Target, the bacterial flagellar protein FlbT: MALKIVLKPYERMIIGGAVVKNGSGKTEFFIENKPTLLREKDILSEKDADTLARKIYFTIQLMYIDPENLVNHHNTYWKLVQMIIEAAPSSLAIIDQISEALLGSRYYLALKVTRKLIEYEQEIIDRV

Starting nanobody: EVQLLESGGGLVQPGGSLRLSCAASGFTFSDYFMSWVRQAPGKGPEWVSGILSRVGIAYYADSVKGRFTISRDNSKNTLYLQMNSLRAEDTAVYYCARGVFYGGQPLYDYRGQGTLVTVSS

Modelled complex:
């Protein structure tokens, strides 16, 4: 089935390993198969992955769109999780939800929960 | 060279207990998430349990929760699985793995040769 994509001006998406950025106008096109894709609101750029929680999000994002390196991304995830729990043990409950989602291959759910981890991490940083 | 050597398997009656061990070498054991994966005769592999490297947080498949306990001793580079209240359906070859296994997808980069656990009357 064809998938209709509508991009706002300058909106980004990721499809098939390509990062796409729309031009100045609204664009409409059809994708005639079902590739892996992420829309702008769900994309974290590598340069913006500058905290442990954001690195976790970026790593899970890679699991979703870069399955050829999935083993490496899982190894990276577990190393990052170890680091963030050591630095902030109070993050454990959120981390467990993310990990359970990943163990169930629910990558989009894992990303949603990781946004809560990023918010929690920011709260900790703002109190210092 | 990464090596993972499982031991402790054997024949046990239903309701019995076994403790499996996995001796690890050739890598920094304390840096890695470690898992137990099992494969019953004629079945595909199944992830059983996994454990974080330093803080020791453990995860379990629903089929073994409350009966199995994973642990590790990083000073001995050893992973353990304490299996209690064993059932016939727990009969399998048990593998130690660096990483996880999920949904028919081996998400580990190394696995041992395995140790056989048989649960039978």
């Amino acid at each position: 089935m064809a998938l209709k994509i509508v991009l706002k001006p300058y909106e980004r998406m990721i499809i098939g390993g390509a990062v796409v950025k729309n031009g100045s106008g609204k664009t409409e096109f059809f994708i005639e198969n079902k590739p892996t894709l992420l829309r702008e609101k769900d994309i974290l750029s590598e340069k913006d992955a500058d905290t442990l929680a954001r690195k976790i999000y970026f790593t899970i994002q890679l699991m979703y769109i870069d399955p050829e390196n999935l083993v490496n991304h899982h190894n990276t995830y577990w190393k990052l999780v170890q680091m963030i729990i050591e630095a902030a043990p109070s993050s454990l409950a959120i981390i467990d939800q993310i990990s359970e989602a990943l163990l169930g291959s629910r990558y989009y759910l894992a990303l949603k929960v990781t946004r809560k981890l990023i918010e929690y991490e920011q709260e900790i940083i703002d109190r210092v | 060279e990464v090596q993972l050597l499982e031991s402790g398997g054997g024949l046990v009656q239903p309701g019995g207990s076994l403790r499996l061990s996995c001796a690890a070498s050739g890598f920094t054991f304390s840096d890695y998430f470690m898992s137990w994966v099992r494969q019953a005769p004629g079945k595909g592999p199944e992830w059983v349990s996994g454990i974080l490297s330093r803080v020791g947080i453990a995860y379990y498949a629903d089929s073994v929760k409350g009966r199995f306990t994973i642990s590790r001793d990083n000073s001995k580079n050893t992973l353990y699985l304490q299996m209690n209240s064993l059932r016939a359906e727990d009969t399998a070859v048990y593998y130690c793995a660096r990483g996880v296994f999920y949904g028919g997808q081996p998400l580990y980069d190394y696995r041992g040769q395995g140790t056989l656990v048989t649960v039978s009357s």

The site is a mostly helical surface of FlbT, where hydrophobic Trp78, Val81, Ile85, Leu92 and Leu103 lie among polar Asn75, Gln82, Glu86, Asp96 and Ser99. Nanobody residues are numbered sequentially along the chain. Each round makes one substitution in the template, the best design so far. All structures and outcomes here are computed predictions, untested by experiment.

## Round 1: Tyr102

In the nanobody's CDR3, Tyr102 rests against target Leu103, Gly104 and Ser105. Would valine in its place make binding worse or better?

Far better, by prediction, and this variant becomes the template. Val102 keeps the contacts with target Leu103 and Ser105, so a compact side chain may fit this helix end more easily than a ring.

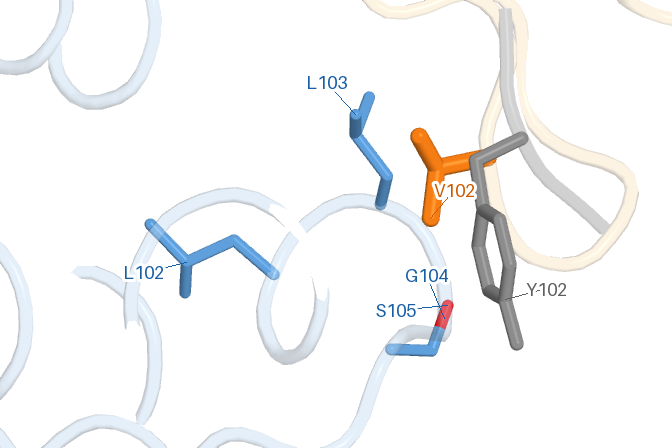
Valine (orange) in place of Tyr102 (gray), beside target Leu103, Gly104 and Ser105 (blue). Throughout, dashed lines are the polar contacts of just the one model drawn; the text follows the consensus of the predictions, so the two can differ.

## Round 2: Asp109

Asp109 in CDR3 touches target Val71 and hydrogen-bonds to target Asn75. Is it true that isoleucine in its place changes binding very little?

No, predicted binding deteriorates. Isoleucine still reaches Val71, but its side chain cannot hydrogen-bond, which probably explains the loss.

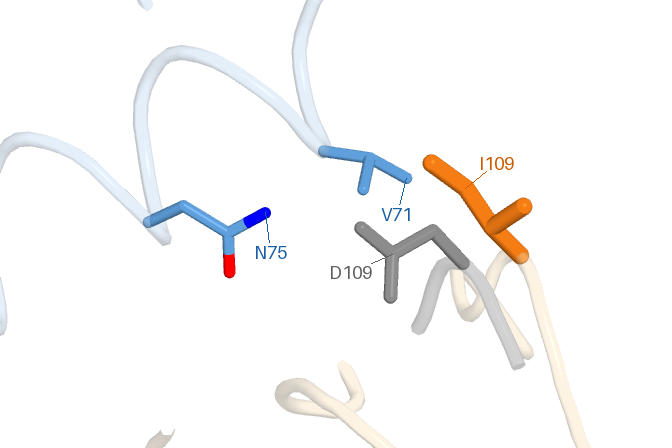
Isoleucine in place of Asp109, near target Val71 and Asn75.

## Round 3: Arg54

Arg54 in CDR2 forms a salt bridge with target Glu86 and lies against target Gln82, adding a backbone hydrogen bond there. Does glutamine in its place loosen binding?

Yes, the variant is predicted to bind less tightly. Gln54 makes no lasting contact, and nanobody Ser53 and Val55 lose contacts with Gln82. The charge pair may help anchor the loop.

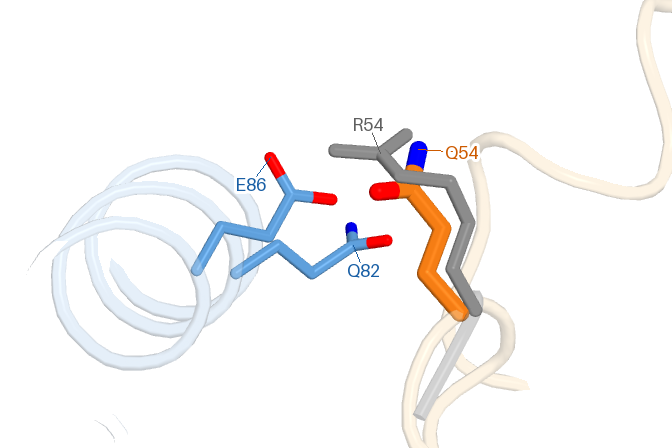
Glutamine in place of Arg54, near target Gln82 and Glu86.

## Round 4: Phe33

Phe33 in CDR1 sits against target Trp78. Is tryptophan in its place likely to make the nanobody stickier?

No, it is expected to be far less sticky. Trp33 still meets Trp78, so the contacts do not explain the drop, though the larger ring may fit awkwardly.

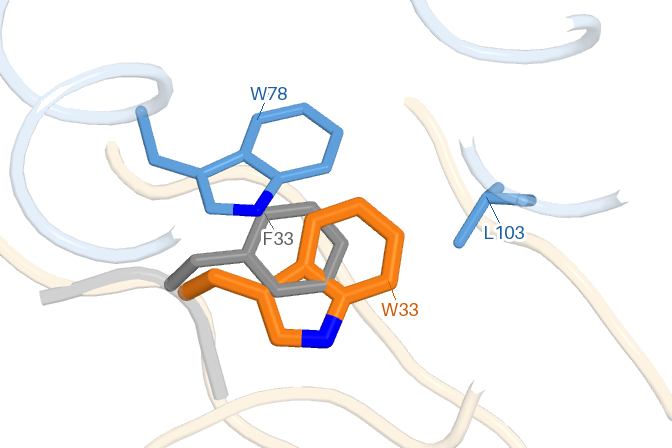
Tryptophan in place of Phe33, with target Trp78 and Leu103.

## Round 5: Tyr59

Tyr59 in CDR2 spans target Trp78, Ser99 and Leu103 and hydrogen-bonds to target Asp96. Would valine in its place help or hurt?

It hurts predicted binding greatly. Val59 has no stable contact, and nanobody Trp47, Leu52 and Val55 also lose contacts, despite gains elsewhere. Valine presumably lacks both the reach and the hydroxyl needed here.

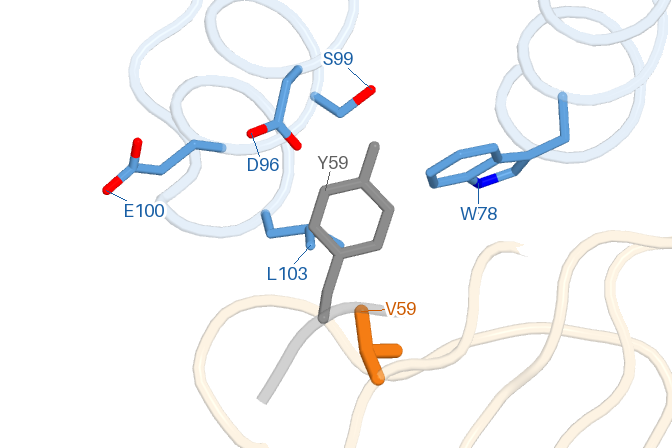
Valine in place of Tyr59, facing target Trp78, Asp96, Ser99 and Leu103.

## Round 6: Thr28

Thr28 in CDR1 has no consistent contact with FlbT. Is it true that asparagine in its place makes little difference?

Yes, predicted binding is about the same, and the template keeps threonine. Asn28 also stays off the target, which likely explains the tolerance.

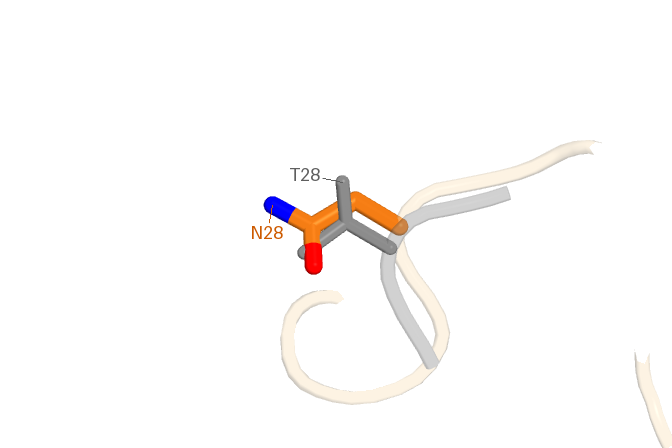
Asparagine in place of Thr28, with no target residue close enough to draw.

## Round 7: Asp109

With methionine in place of Asp109, the partner of target Val71 and Asn75, does the nanobody bind less tightly than the template?

Yes, modelled binding is weaker. Met109 touches Val71 without bonding to Asn75, and nanobody Val100 loses target Leu103. As with isoleucine, hydrophobic contact seems a poor exchange for the hydrogen bond.

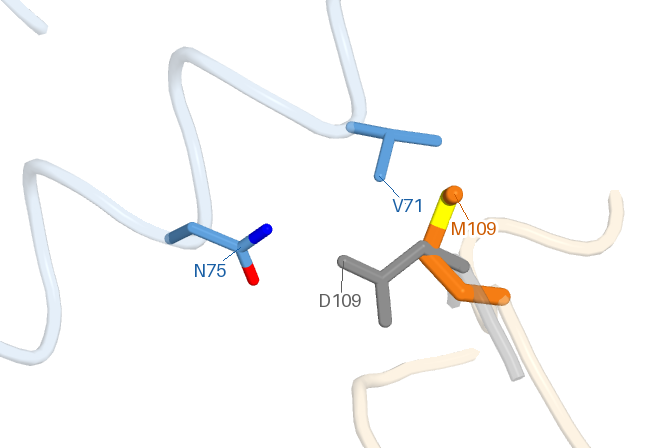
Methionine in place of Asp109, beside target Val71 and Asn75.

## Round 8: Ile57

Ile57 in CDR2 leans on target Ile85 and Leu92. Is valine in its place likely to strengthen the nanobody's hold?

Yes, predicted binding improves, and Val57 joins the template. It touches only Leu92, while nanobody Tyr59 gains contact with target Asp96 and a hydrogen bond to target Ser99. Removing one carbon may let that tyrosine settle closer.

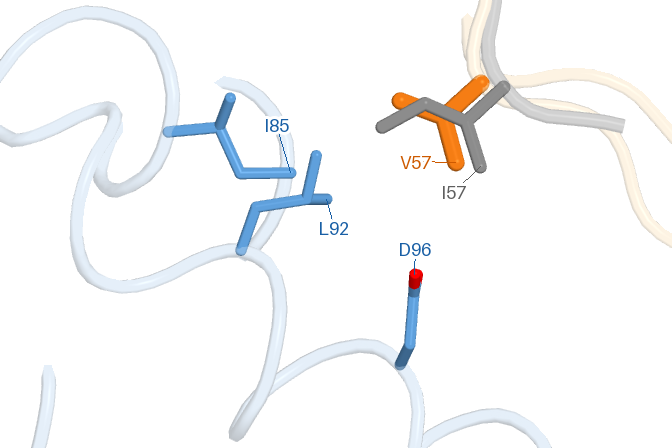
Valine in place of Ile57, near target Ile85, Leu92 and Asp96.

## Round 9: Ser53

Ser53 in CDR2 hydrogen-bonds to target Gln82. Would threonine in its place make a worse binder or a better one?

A better one, as computed, and Thr53 is carried forward. It only grazes Gln82, but nanobody Ser30 and Leu52 now engage that residue, and Arg54 lies against target Glu86. Some contacts go, including Tyr59's bond to target Ser99, so the benefit may come from a broader adjustment of the loops.

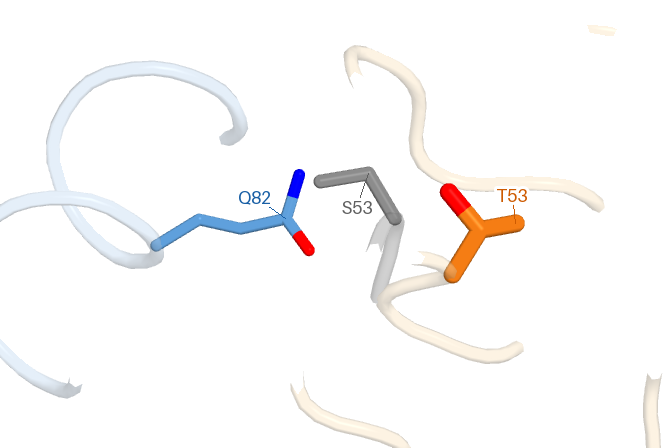
Threonine in place of Ser53, beside target Gln82.

## Round 10: Thr53

Is it true that leucine in place of Thr53, which just brushes target Gln82, leaves binding much as it is?

Yes, the predictions are about level, and threonine stays. Leu53 makes a backbone hydrogen bond with Gln82, and the result suggests that a hydroxyl is dispensable here.

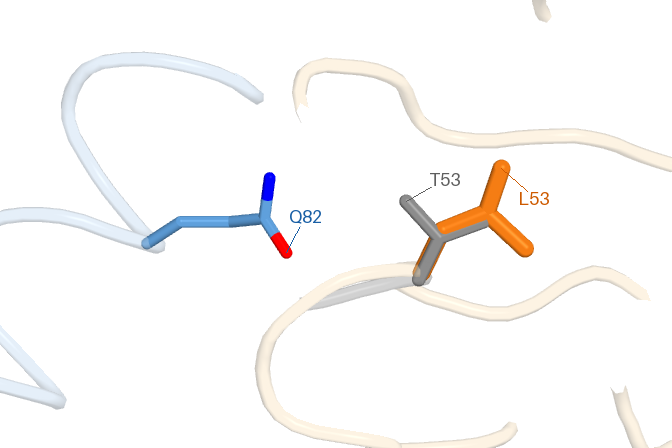
Leucine in place of Thr53, beside target Gln82.

## Round 11: Leu52

Leu52 in CDR2 nestles against target Trp78, Val81 and Gln82. Does threonine in its place weaken binding?

Yes, predicted affinity falls. Thr52 retains only Trp78, and nanobody Ser30 and Arg54 lose their backbone bonds to Gln82, although CDR3 gains contacts. Threonine is probably too short to fill the space.

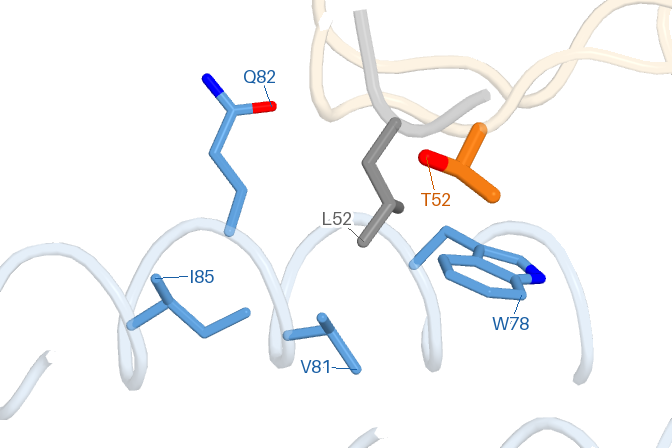
Threonine in place of Leu52, facing target Trp78, Val81 and Gln82.

## Round 12: Leu52

Is asparagine in place of Leu52, against target Trp78, Val81 and Gln82, likely to make the nanobody stickier?

No, it is predicted to be far less sticky. The variant cannot be placed reliably on FlbT, so its contacts are unknown. A polar amide plausibly suits this largely hydrophobic patch poorly.

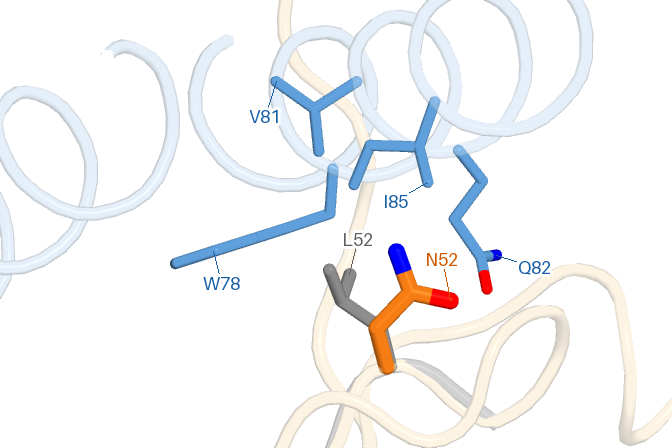
Asparagine in place of Leu52, laid onto the template's pose near target Trp78, Val81 and Gln82.

## Round 13: Leu52

Would glutamine in place of Leu52, bringing a longer amide to the same target residues, make binding worse or better?

Worse, by prediction. Gln52 touches target Trp78 and hydrogen-bonds to target Gln82, but misses target Val81. The new bond apparently cannot repay the lost hydrophobic fit.

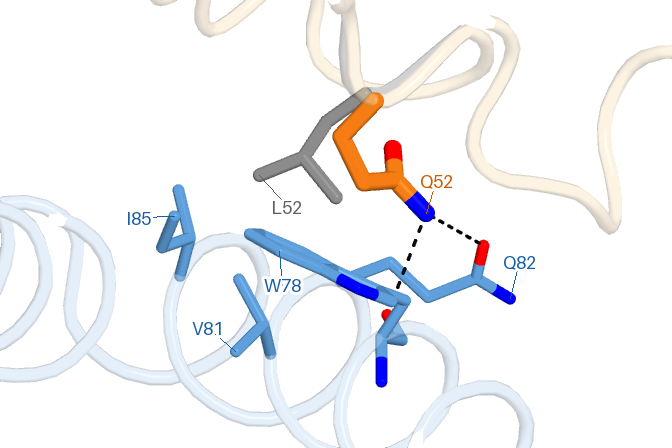
Glutamine in place of Leu52, near target Trp78, Val81 and Gln82.

## Round 14: Arg54

The template's Arg54 holds target Glu86 by a salt bridge and target Gln82 by a backbone hydrogen bond. Is it true that asparagine in its place matters little?

No, computed binding declines. Asn54 merely skims Glu86, and neighbouring Val55 loses both target residues. The missing positive charge is a likely cause.

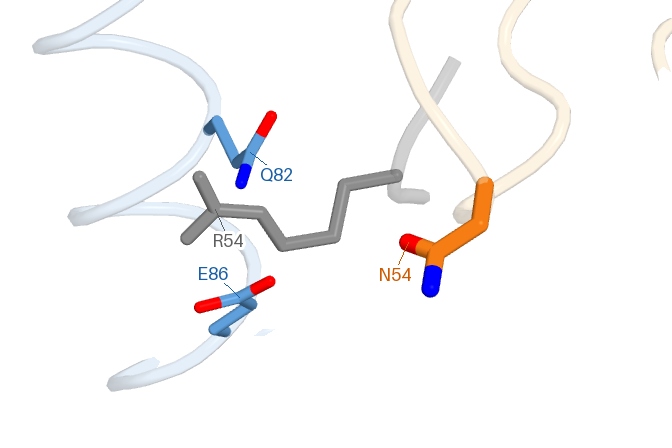
Asparagine in place of Arg54, with target Gln82 and Glu86.

## Round 15: Arg54

Does serine in place of Arg54, the partner of target Gln82 and Glu86, give looser binding than the template?

Yes, looser binding is predicted. Ser54 has no settled contact, and nanobody Val55 again lets go of both residues. A small neutral side chain seems unable to replace arginine's reach and charge.

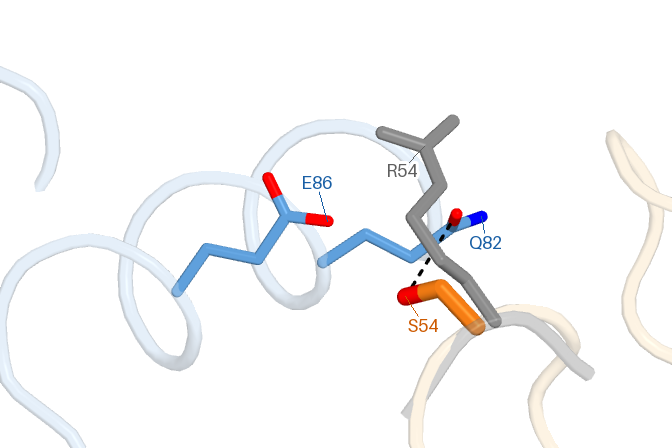
Serine in place of Arg54, with target Gln82 and Glu86.

## Round 16: Leu52

Is methionine in place of Leu52, which touches target Trp78, Val81 and Gln82, likely to tighten the grip?

No, the expected grip is weaker. Met52 trades Gln82 for target Ile85, while nanobody Val55 loses target Glu86. Leucine's branched shape may matter alongside its hydrophobicity.

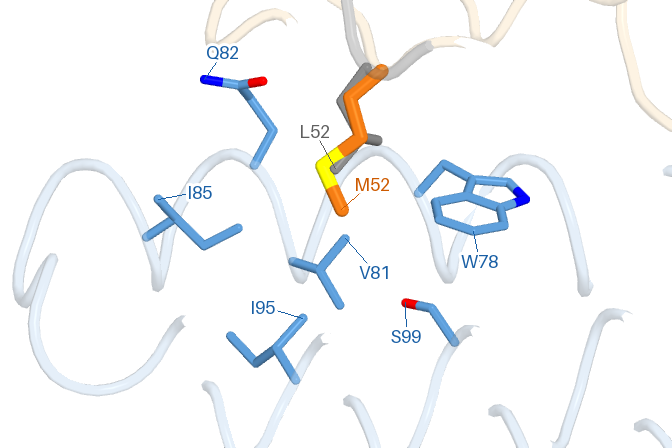
Methionine in place of Leu52, among target Trp78, Val81, Gln82 and Ile85.

## Round 17: Val57

The template's Val57 touches target Leu92. Would leucine in its place improve binding or worsen it?

It worsens modelled binding. Leu57 keeps that contact, but nanobody Tyr32, Leu52 and Val55 lose target Lys79, Val81 and Glu86, respectively. The extra bulk may nudge the nanobody out of position.

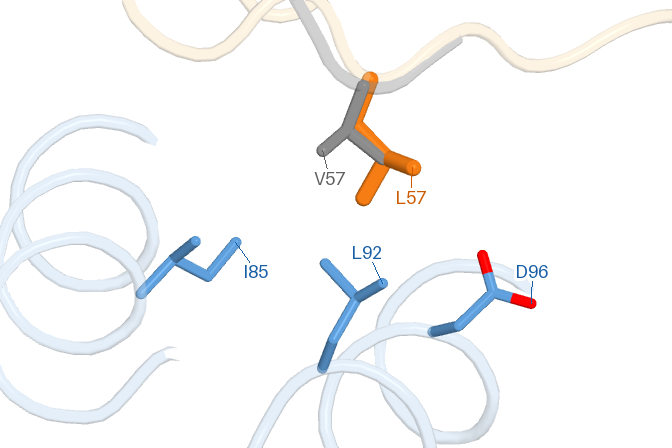
Leucine in place of Val57, near target Ile85, Leu92 and Asp96.

## The resulting design

The best design has valine in place of Tyr102, valine in place of Ile57 and threonine in place of Ser53. It is predicted to bind far better than the starting nanobody, with a confidently modelled interface.

Its sequence: EVQLLESGGGLVQPGGSLRLSCAASGFTFSDYFMSWVRQAPGKGPEWVSGILTRVGVAYYADSVKGRFTISRDNSKNTLYLQMNSLRAEDTAVYYCARGVFVGGQPLYDYRGQGTLVTVSS

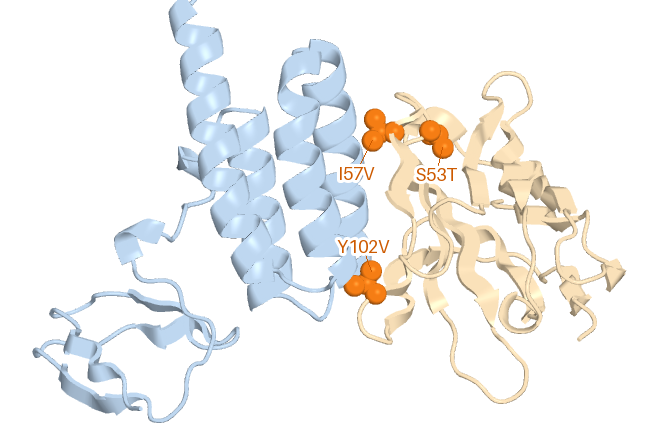
The final complex, with FlbT pale blue, the nanobody pale orange and the substituted side chains as orange spheres.

## What does FlbT want from a binder?

The predictions favor closely fitted hydrophobic side chains around target Trp78, Val81 and Leu103. On the nanobody, that means phenylalanine rather than tryptophan at 33, leucine rather than methionine or a polar residue at 52, and tyrosine at 59, whose hydroxyl can also reach target Asp96.

They also favor keeping two polar anchors: nanobody Arg54 against target Glu86 and Gln82, and nanobody Asp109 against target Asn75. Neutral polar replacements for the arginine and hydrophobic ones for the aspartate are best avoided.

Compact valine is preferred at nanobody positions 57 and 102 over the larger residues tried. Position 53 does about equally well with threonine or leucine, and position 28, off the interface, tolerates asparagine.